Side-chain swaps in a minibinder against a LuxR-type protein

The target is an HTH luxR-type domain-containing protein from Microbacterium.

Target sequence: MNAPTAPVDEVEWEKAIAGDGDAFGRLFDRHRRRVQLHSLRLAPTFADAEDVVAITFLEAWRHRDRVRFVDGSMLPWLLLTATNTSRNLTRGVRRYREALARLPPPEPVPDHATDQGYTDVERALSQLSANDQRIVTLCVIEGYSEREAAQALGVPSGTVKSRLSRAKARLRTLLSISLAGPETRTKEVSYES

Starting binder sequence: MKKSSFKRLYNYLKENKISSKNFPAYIVLKRIFGFKDEDEYKKVFEGGEDVEDVAEEIYEKRK

Predicted structure:
């Protein structure tokens, strides 16, 4: 049960697409924070992540007959949609910066992060392919089983298993490069004469 | 909200023909932009004006 006494998302969604604006609003309020947190991992700025939240829910409405549920929850579908939206929005921002030549880079995580690996995970996530981002989002970040992820993606469970294995390997490689950054630059210089 | 974020959402709504007939736009955008009521939302997102002019008015009002 996602919340005590609250209807499952699938029930609320049926009401929303039949015209119940309050049901739509409850679904938005229920999931916006999780979608926003996910979007912050992939979007260049906080403002871009808010755009992702908005577009994700408008995409859910546009494709309302194709929204998928996992145990009555639409959250996996929303996270997948947010992944694609974040990626599209990131490409647009990057092109705009290149045209202007002088925008600041995407917002980094705070200096005080108690887990340096967490910061590096977000960078590595942003560099994955769209398919790898979606698999890692569901199975690694959010902890969905391979079967649950298969339901959300509309693919066989075996497909999820193989994609997840490849995505984890790619993520480990990206994290190794990030953590080993000094080796590519400072080893030659650190001998300091 | 940044002016560029507003323009992005405005263009998304126009390109996908999302309007007050599609009530969810108001529900989502009220929560993000903080409109007082549906009439304010409609003036901003369904006024039919050029997106650059609408964005300028919003930034002036939000000061």
């Amino acid at each position: 049960m996602n919340a005590p006494t609250a209807p499952v998302d699938e029930v609320e969604w049926e009401k929303a697409i039949a015209g119940d604006g309050d049901a739509f609003g409850r679904l938005f309020d229920r999931h916006r924070r999780r979608v926003q947190l996910h979007s912050l991992r992939l979007a260049p700025t906080f403002a871009d992540a808010e755009d992702v939240v908005a577009i994700t829910f408008l995409e859910a409405w546009r494709h309302r007959d194709r929204v998928r549920f996992v145990d009555g929850s639409m959250l996996p579908w929303l996270l997948l949609t947010a992944t694609n939206t974040s990626r599209n929005l990131t490409r647009g921002v990057r092109r705009y910066r290149e045209a202007l030549a002088r925008l600041p880079p995407p917002e980094p995580v705070p200096d005080h992060a108690t887990d340096q690996g967490y910061t590096d995970v977000e960078r590595a996530l942003s560099q994955l392919s769209a398919n790898d981002q979606r698999i890692v989002t569901l199975c690694v970040i959010e902890g969905y089983s391979e079967r649950e992820a298969a339901q959300a993606l509309g693919v066989p469970s075996g497909t999820v298993k193989s994609r997840l294995s490849r995505a984890k390997a790619r993520l480990r490689t990206l994290l190794s490069i990030s953590l080993a950054g000094p080796e590519t630059r400072t080893k030659e210089v650190s001998y300091e004469s | 909200m940044k002016k560029s974020s507003f323009k992005r959402l405005y263009n998304y709504l126009k390109e996908n023909k999302i309007s007050s007939k599609n009530f969810p736009a108001y529900i989502v955008l009220k929560r993000i932009f903080g409109f007082k009521d549906e009439d304010e939302y409609k003036k901003v997102f369904e006024g039919g004006e050029d997106v650059e002019d609408v964005a300028e008015e919003i930034y002036e009002k939000r000061k």

Every structure and outcome here is a computed prediction, and none comes from a measurement.

Problem: What does P24S, in the binder's second helix, do to the starting design?

Solution: It is predicted to destabilize the complex greatly. Binder Pro24 rests against the target's Phe24 and Trp61, and with serine the binder cannot be placed reliably. Proline's nonpolar ring may suit these aromatics better than a small hydroxyl does, at least in this sequence.

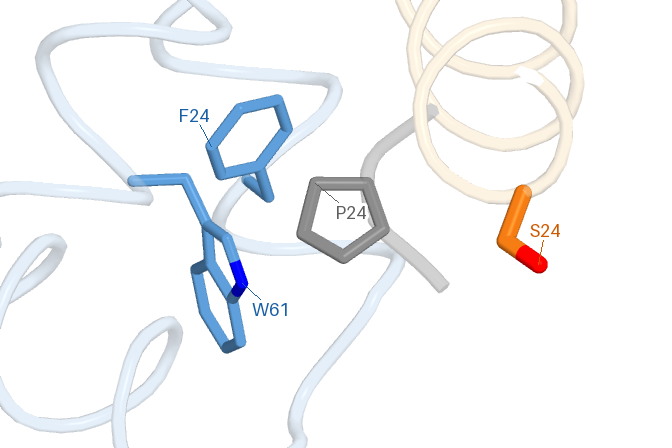
P24S is overlaid on the earlier pose by target Phe24 and Trp61, with the old side chain gray, the new one orange and target residues blue. Only one of the repeated predictions is pictured each time, with dashes for its possible hydrogen bonds; the text follows the consensus of the predictions, so the two can differ.

Problem: How does P24L fare at the same position?

Solution: The predicted effect is strongly negative. No dependable binding mode emerges, so hydrophobicity alone apparently cannot replace proline's compact fit against target Phe24 and Trp61. The starting design remains the parent sequence, the one to which swaps are applied.

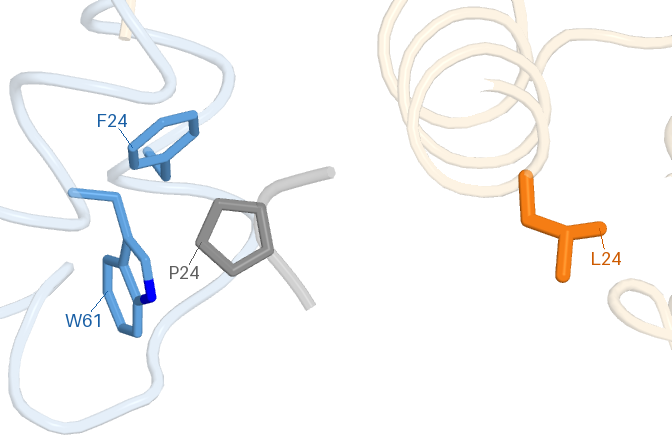
P24L is superimposed on the earlier pose beside target Phe24 and Trp61.

Problem: What follows from A25F, one residue along the helix?

Solution: This swap is heavily disfavored by the calculation. Binder Ala25 only grazes target Leu58, and with phenylalanine the docking becomes uncertain. There may be too little room for a ring here.

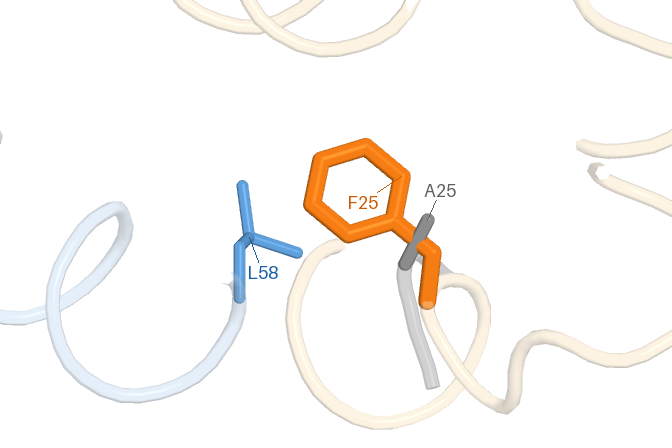
A25F is shown with target Leu58.

Problem: What is the effect of Y10S, in the binder's first helix?

Solution: It is predicted to be beneficial, and joins the parent sequence. Neither tyrosine nor serine keeps a consistent contact with the target here, although nearby binder Tyr12 gains a hydrogen bond to the backbone of target Glu59. Any benefit is presumably indirect.

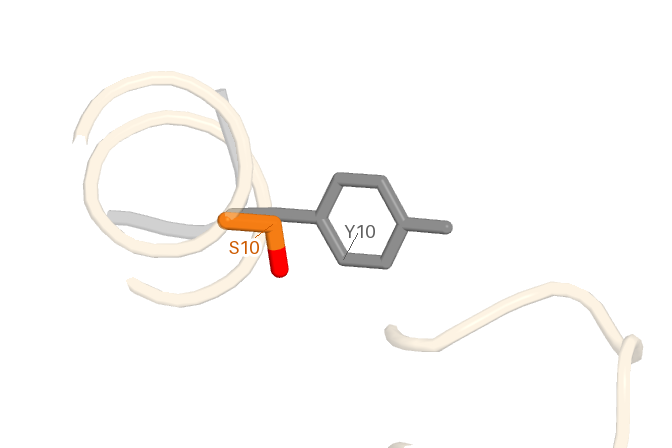
Y10S is shown with no target residue near enough to draw.

Problem: How do R8Y in the first helix and F23Y, I27L and V28E in the second perform together?

Solution: The variant is a far poorer predicted binder, with no trustworthy placement. In the parent sequence, Arg8 forms salt bridges with target Asp48 and Asp51, while Phe23 and Ile27 both touch target Gly21 and Phe24. Binder Val28 nestles among target Phe24, Phe28, Ala54 and Leu58. Removing the salt bridges or burying glutamate in that oily patch could each be costly, but the trial does not separate the swaps.

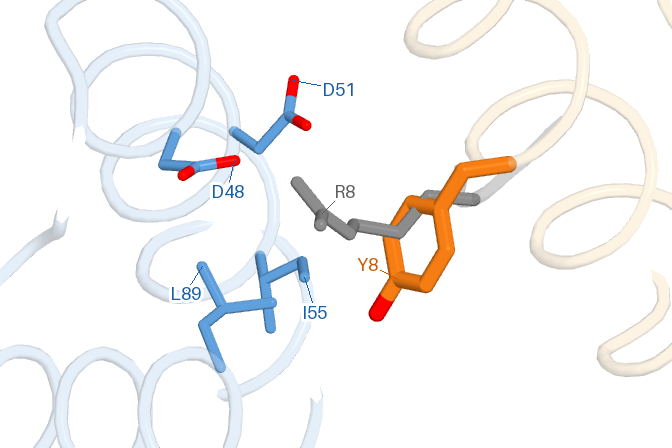
R8Y is overlaid on the earlier pose near target Asp48, Asp51, Ile55 and Leu89.

Problem: What does R8H do by itself?

Solution: It is predicted to destabilize the complex. Histidine still lies against target Asp51 and Leu89 and makes a backbone hydrogen bond with Asp51, but the salt bridges disappear. Binder Ser5 also loses its hydrogen bond to target Asp51, and binder Leu9 its contact with target Ile55. Shorter and mostly uncharged, histidine is probably a weaker partner for this acidic patch.

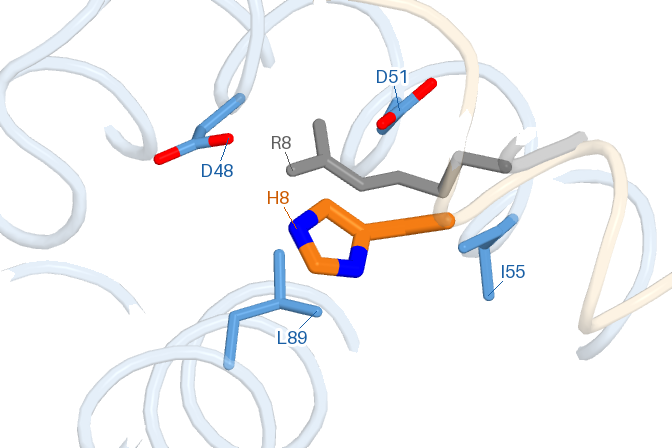
R8H appears with target Asp48, Asp51, Ile55 and Leu89.

Problem: How does the complex respond to Y12I, in the first helix?

Solution: The swap is predicted to be highly deleterious. Binder Tyr12 lies across target Ile55, Leu58 and Glu59 and hydrogen-bonds to Glu59, whereas the variant has no reliable bound position. Isoleucine lacks both the broad ring and the hydroxyl, and either loss could matter.

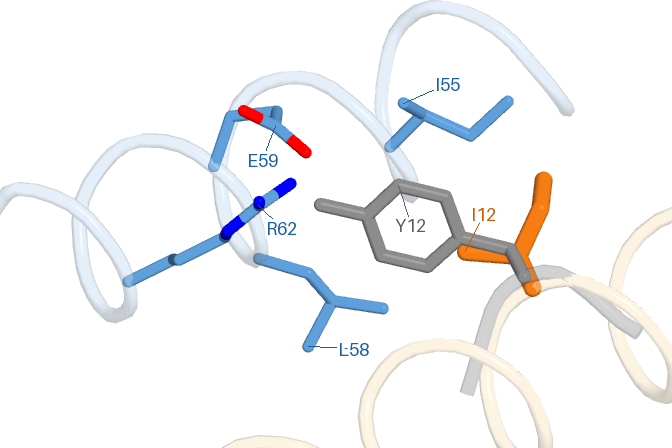
Y12I is drawn with target Ile55, Leu58, Glu59 and Arg62.

Problem: What happens when the second helix receives F23P, P24S, I27A and I32M?

Solution: The result is a better predicted binder, and all four swaps enter the parent sequence. Binder Pro23 only brushes target Gly19 and Gly21, giving up phenylalanine's contacts with target Phe24 and Trp61. Binder Ser24 still meets both aromatics, and Ala27 keeps target Phe24. At binder position 32, methionine retains target Ala54 and exchanges Phe28 for Glu50. Binder Asn22 also gains a contact with target Trp61. No single swap can take the credit, but since P24S fares badly alone, its effect evidently depends on the surrounding sequence.

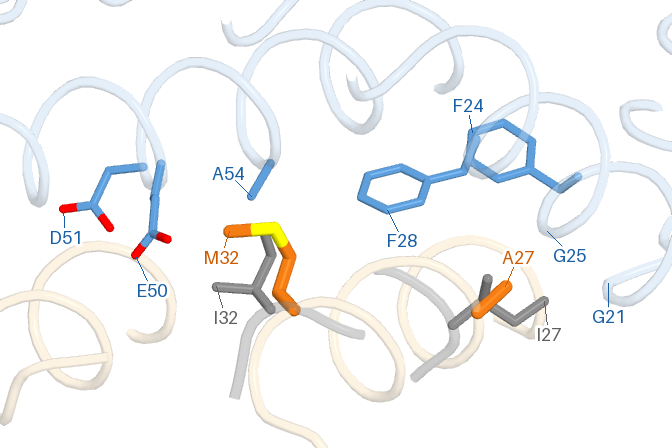
I32M and I27A are shown among target Gly21, Phe24, Gly25, Phe28, Glu50, Asp51 and Ala54.

Problem: What comes of N22W, in the loop before the second helix?

Solution: It is strongly disfavored by the calculation. Tryptophan keeps asparagine's contact with target Trp61 and adds target Arg64, while binder Pro23 settles against target Gly19. These contacts do not explain the decline, and touching more of the target need not help.

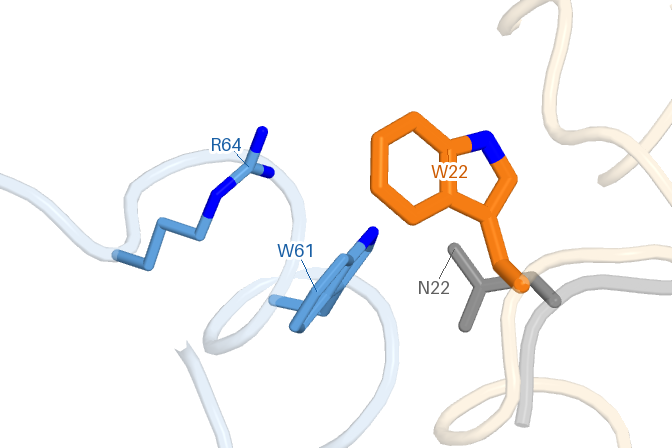
N22W appears beside target Trp61 and Arg64.

Problem: How does A55L, in the binder's fourth helix, compare with the parent sequence?

Solution: It is predicted to stabilize the complex and is carried forward. Neither side chain has a lasting contact with the target, so the interface offers no explanation. Leucine might improve packing within the binder itself.

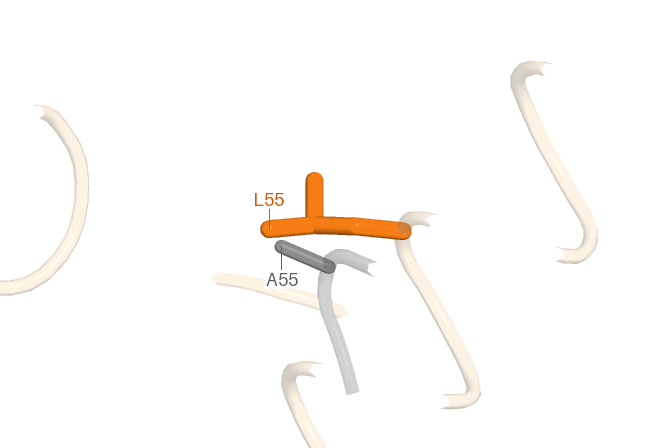
A55L is pictured with no target residue in drawing range.

Problem: What is the joint effect of P23R, A25R, V28I and R31Y, all in the second helix?

Solution: The predicted effect is sharply negative, and no convincing complex forms. Binder Pro23 and Ala25 hardly reach the target in the parent sequence, but Val28 sits in the hydrophobic patch and Arg31 forms a salt bridge with target Asp29. Crowding and the loss of that charge pair are both plausible causes.

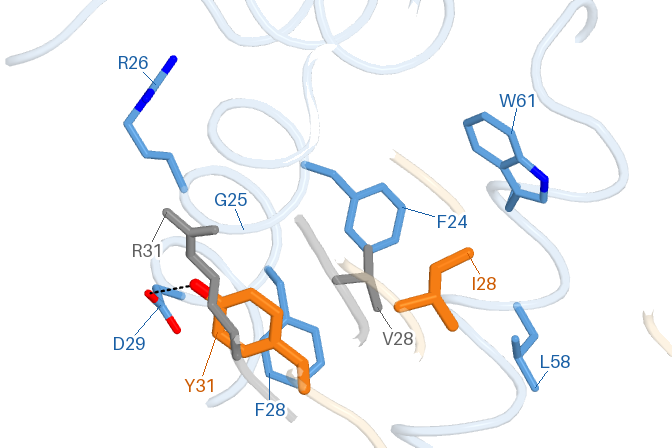
V28I and R31Y are drawn with target Phe24, Gly25, Arg26, Phe28, Asp29, Leu58 and Trp61.

Problem: What does the single swap P23N do?

Solution: It gives a much poorer predicted binder. Proline's faint contact with target Gly19 and Gly21 goes, and the binder shifts. Its Ser5 and Arg8 lose their hydrogen bond and salt bridge to target Asp51, and its Leu9 leaves target Ile55. Position 23 may therefore influence how the whole binder sits.

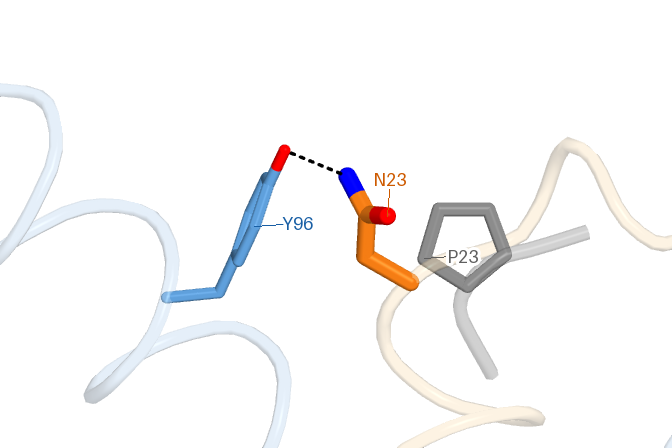
P23N is shown with target Tyr96, the old binder superimposed on the new pose.

Problem: How does N22D fare when combined with P23F, S24P and M32I, which restore three starting residues?

Solution: The set is predicted to be about neutral, and the parent sequence stands. Binder Asp22 lacks asparagine's contact with target Trp61, but binder Phe23 reaches target Gly19, Gly21, Phe24 and Trp61, and binder Pro24 keeps both aromatics. Binder Ile32 meets target Phe28, Val53 and Ala54, where methionine meets Glu50, Asp51 and Ala54. These seem to be comparable ways of covering the same surface.

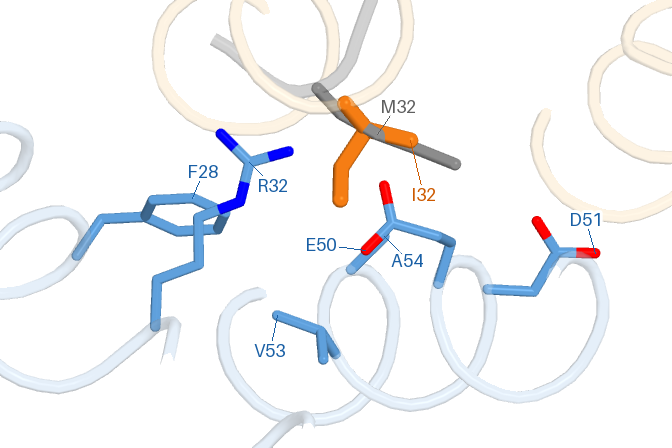
M32I appears among target Phe28, Arg32, Glu50, Asp51, Val53 and Ala54.

Problem: What is the outcome of N22V in the loop?

Solution: It is predicted to destabilize the complex severely. Binder Asn22 leans on target Trp61, but with valine the binder's placement is in doubt. The loop may need a small polar side chain here.

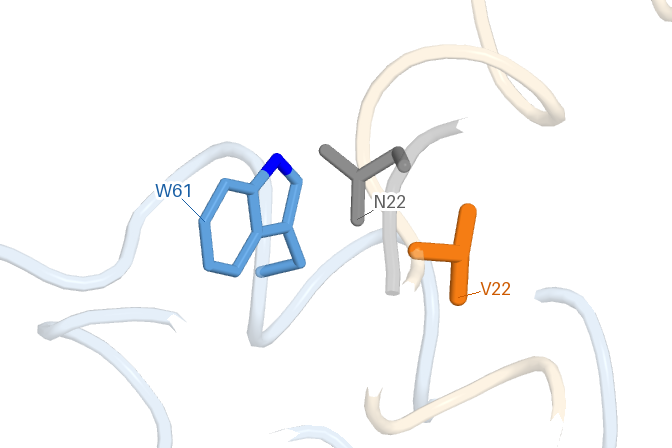
N22V is overlaid on the earlier pose next to target Trp61.

Problem: What is the outcome of N22T?

Solution: The predicted effect is roughly nil, and the swap is not kept. Threonine preserves the contact with target Trp61, and binder Leu13 picks up target Leu58. Threonine resembles valine in shape but carries a hydroxyl, which suggests that polarity matters more here than branching.

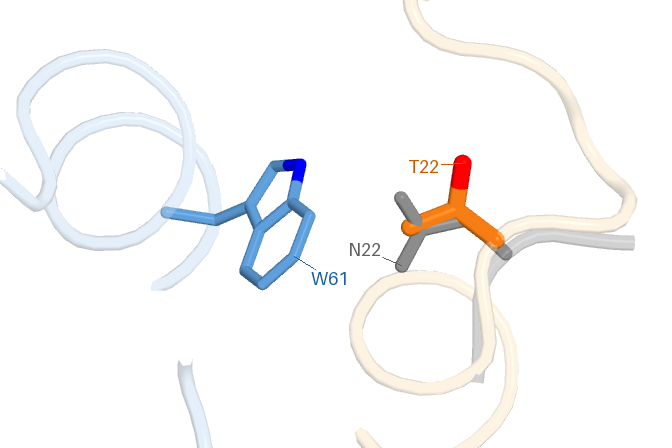
N22T is shown beside target Trp61.

Problem: What does R31Y, in the second helix, do alone?

Solution: It is predicted to be very deleterious. Binder Arg31 runs along target Gly25, Phe28 and Asp29 and pairs its charge with Asp29, while tyrosine retains only Phe28. Arginine's reach and positive charge probably both contribute.

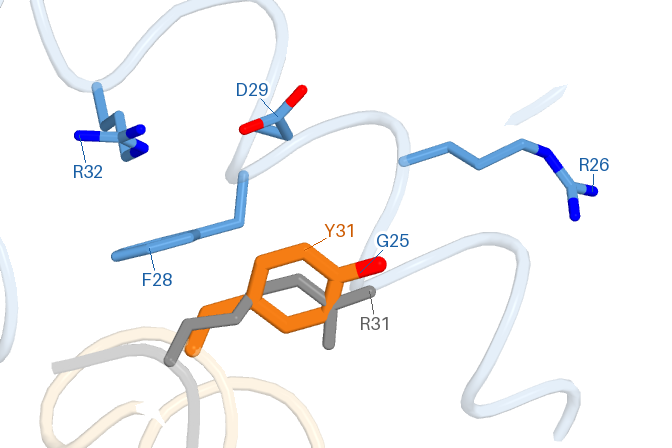
R31Y is drawn with target Gly25, Arg26, Phe28, Asp29 and Arg32.

Problem: What results from L9I and Y12F in the first helix together with V28A and M32Q in the second?

Solution: The combination is strongly disfavored by the calculation, leaving the binding mode unresolved. In the parent sequence, Leu9 touches target Ala54 and Ile55, and Tyr12 hydrogen-bonds to target Glu59 and Arg62. Phenylalanine lacks that hydroxyl, alanine fills less of the hydrophobic patch than valine, and glutamine is more polar than methionine beside target Ala54. Any of these changes could contribute.

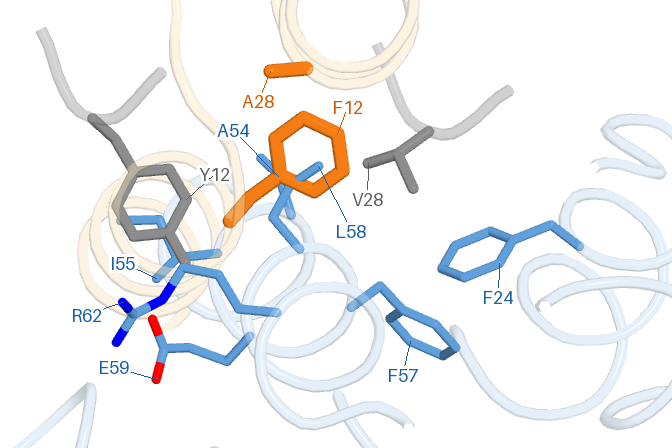
Y12F and V28A are overlaid on the earlier pose with target Phe24, Ala54, Ile55, Phe57, Leu58, Glu59 and Arg62.

The best design carries Y10S, F23P, P24S, I27A, I32M and A55L. It is a far better predicted binder than the start, and its interface is modelled with confidence.

Final binder sequence: MKKSSFKRLSNYLKENKISSKNPSAYAVLKRMFGFKDEDEYKKVFEGGEDVEDVLEEIYEKRK

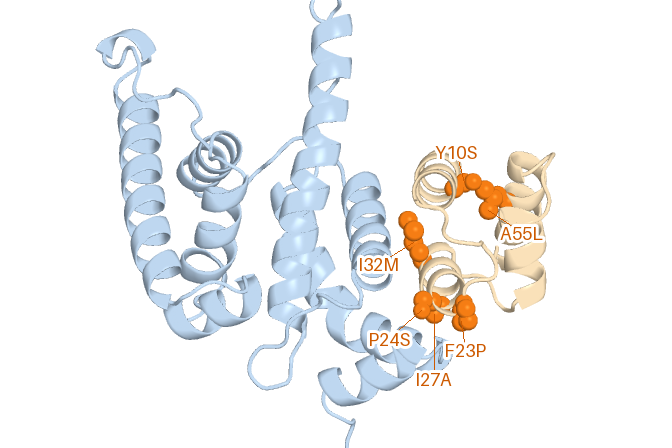
The whole final complex shows the target in pale blue and the binder in pale orange, with side chains changed from the start as orange spheres.

Against this target, the predictions favor a nonpolar center flanked by charge pairs and hydrogen bonds. Binder Leu9 and Val28 cover the patch formed by target Phe24, Phe28, Ala54, Ile55 and Leu58, with methionine or isoleucine at binder position 32, although none of these positions is tested alone. Single swaps support arginine at binder position 8 for target Asp48 and Asp51, arginine at 31 for target Asp29, and tyrosine at 12 for target Ile55, Leu58 and Glu59. Binder Asn16 and Ile18, never varied, add contacts with target Arg62.

Near target Phe24 and Trp61, the predictions favor a small polar residue at binder position 22, followed by either Pro23 with Ser24 or Phe23 with Pro24, each in its tested context. They also favor binder Ser10 and Leu55, outside the contact surface. They disfavor giving up the salt bridges or the Tyr12 side chain, adding bulk at binder positions 24 or 25, and placing asparagine at 23 or a hydrophobic residue at 22.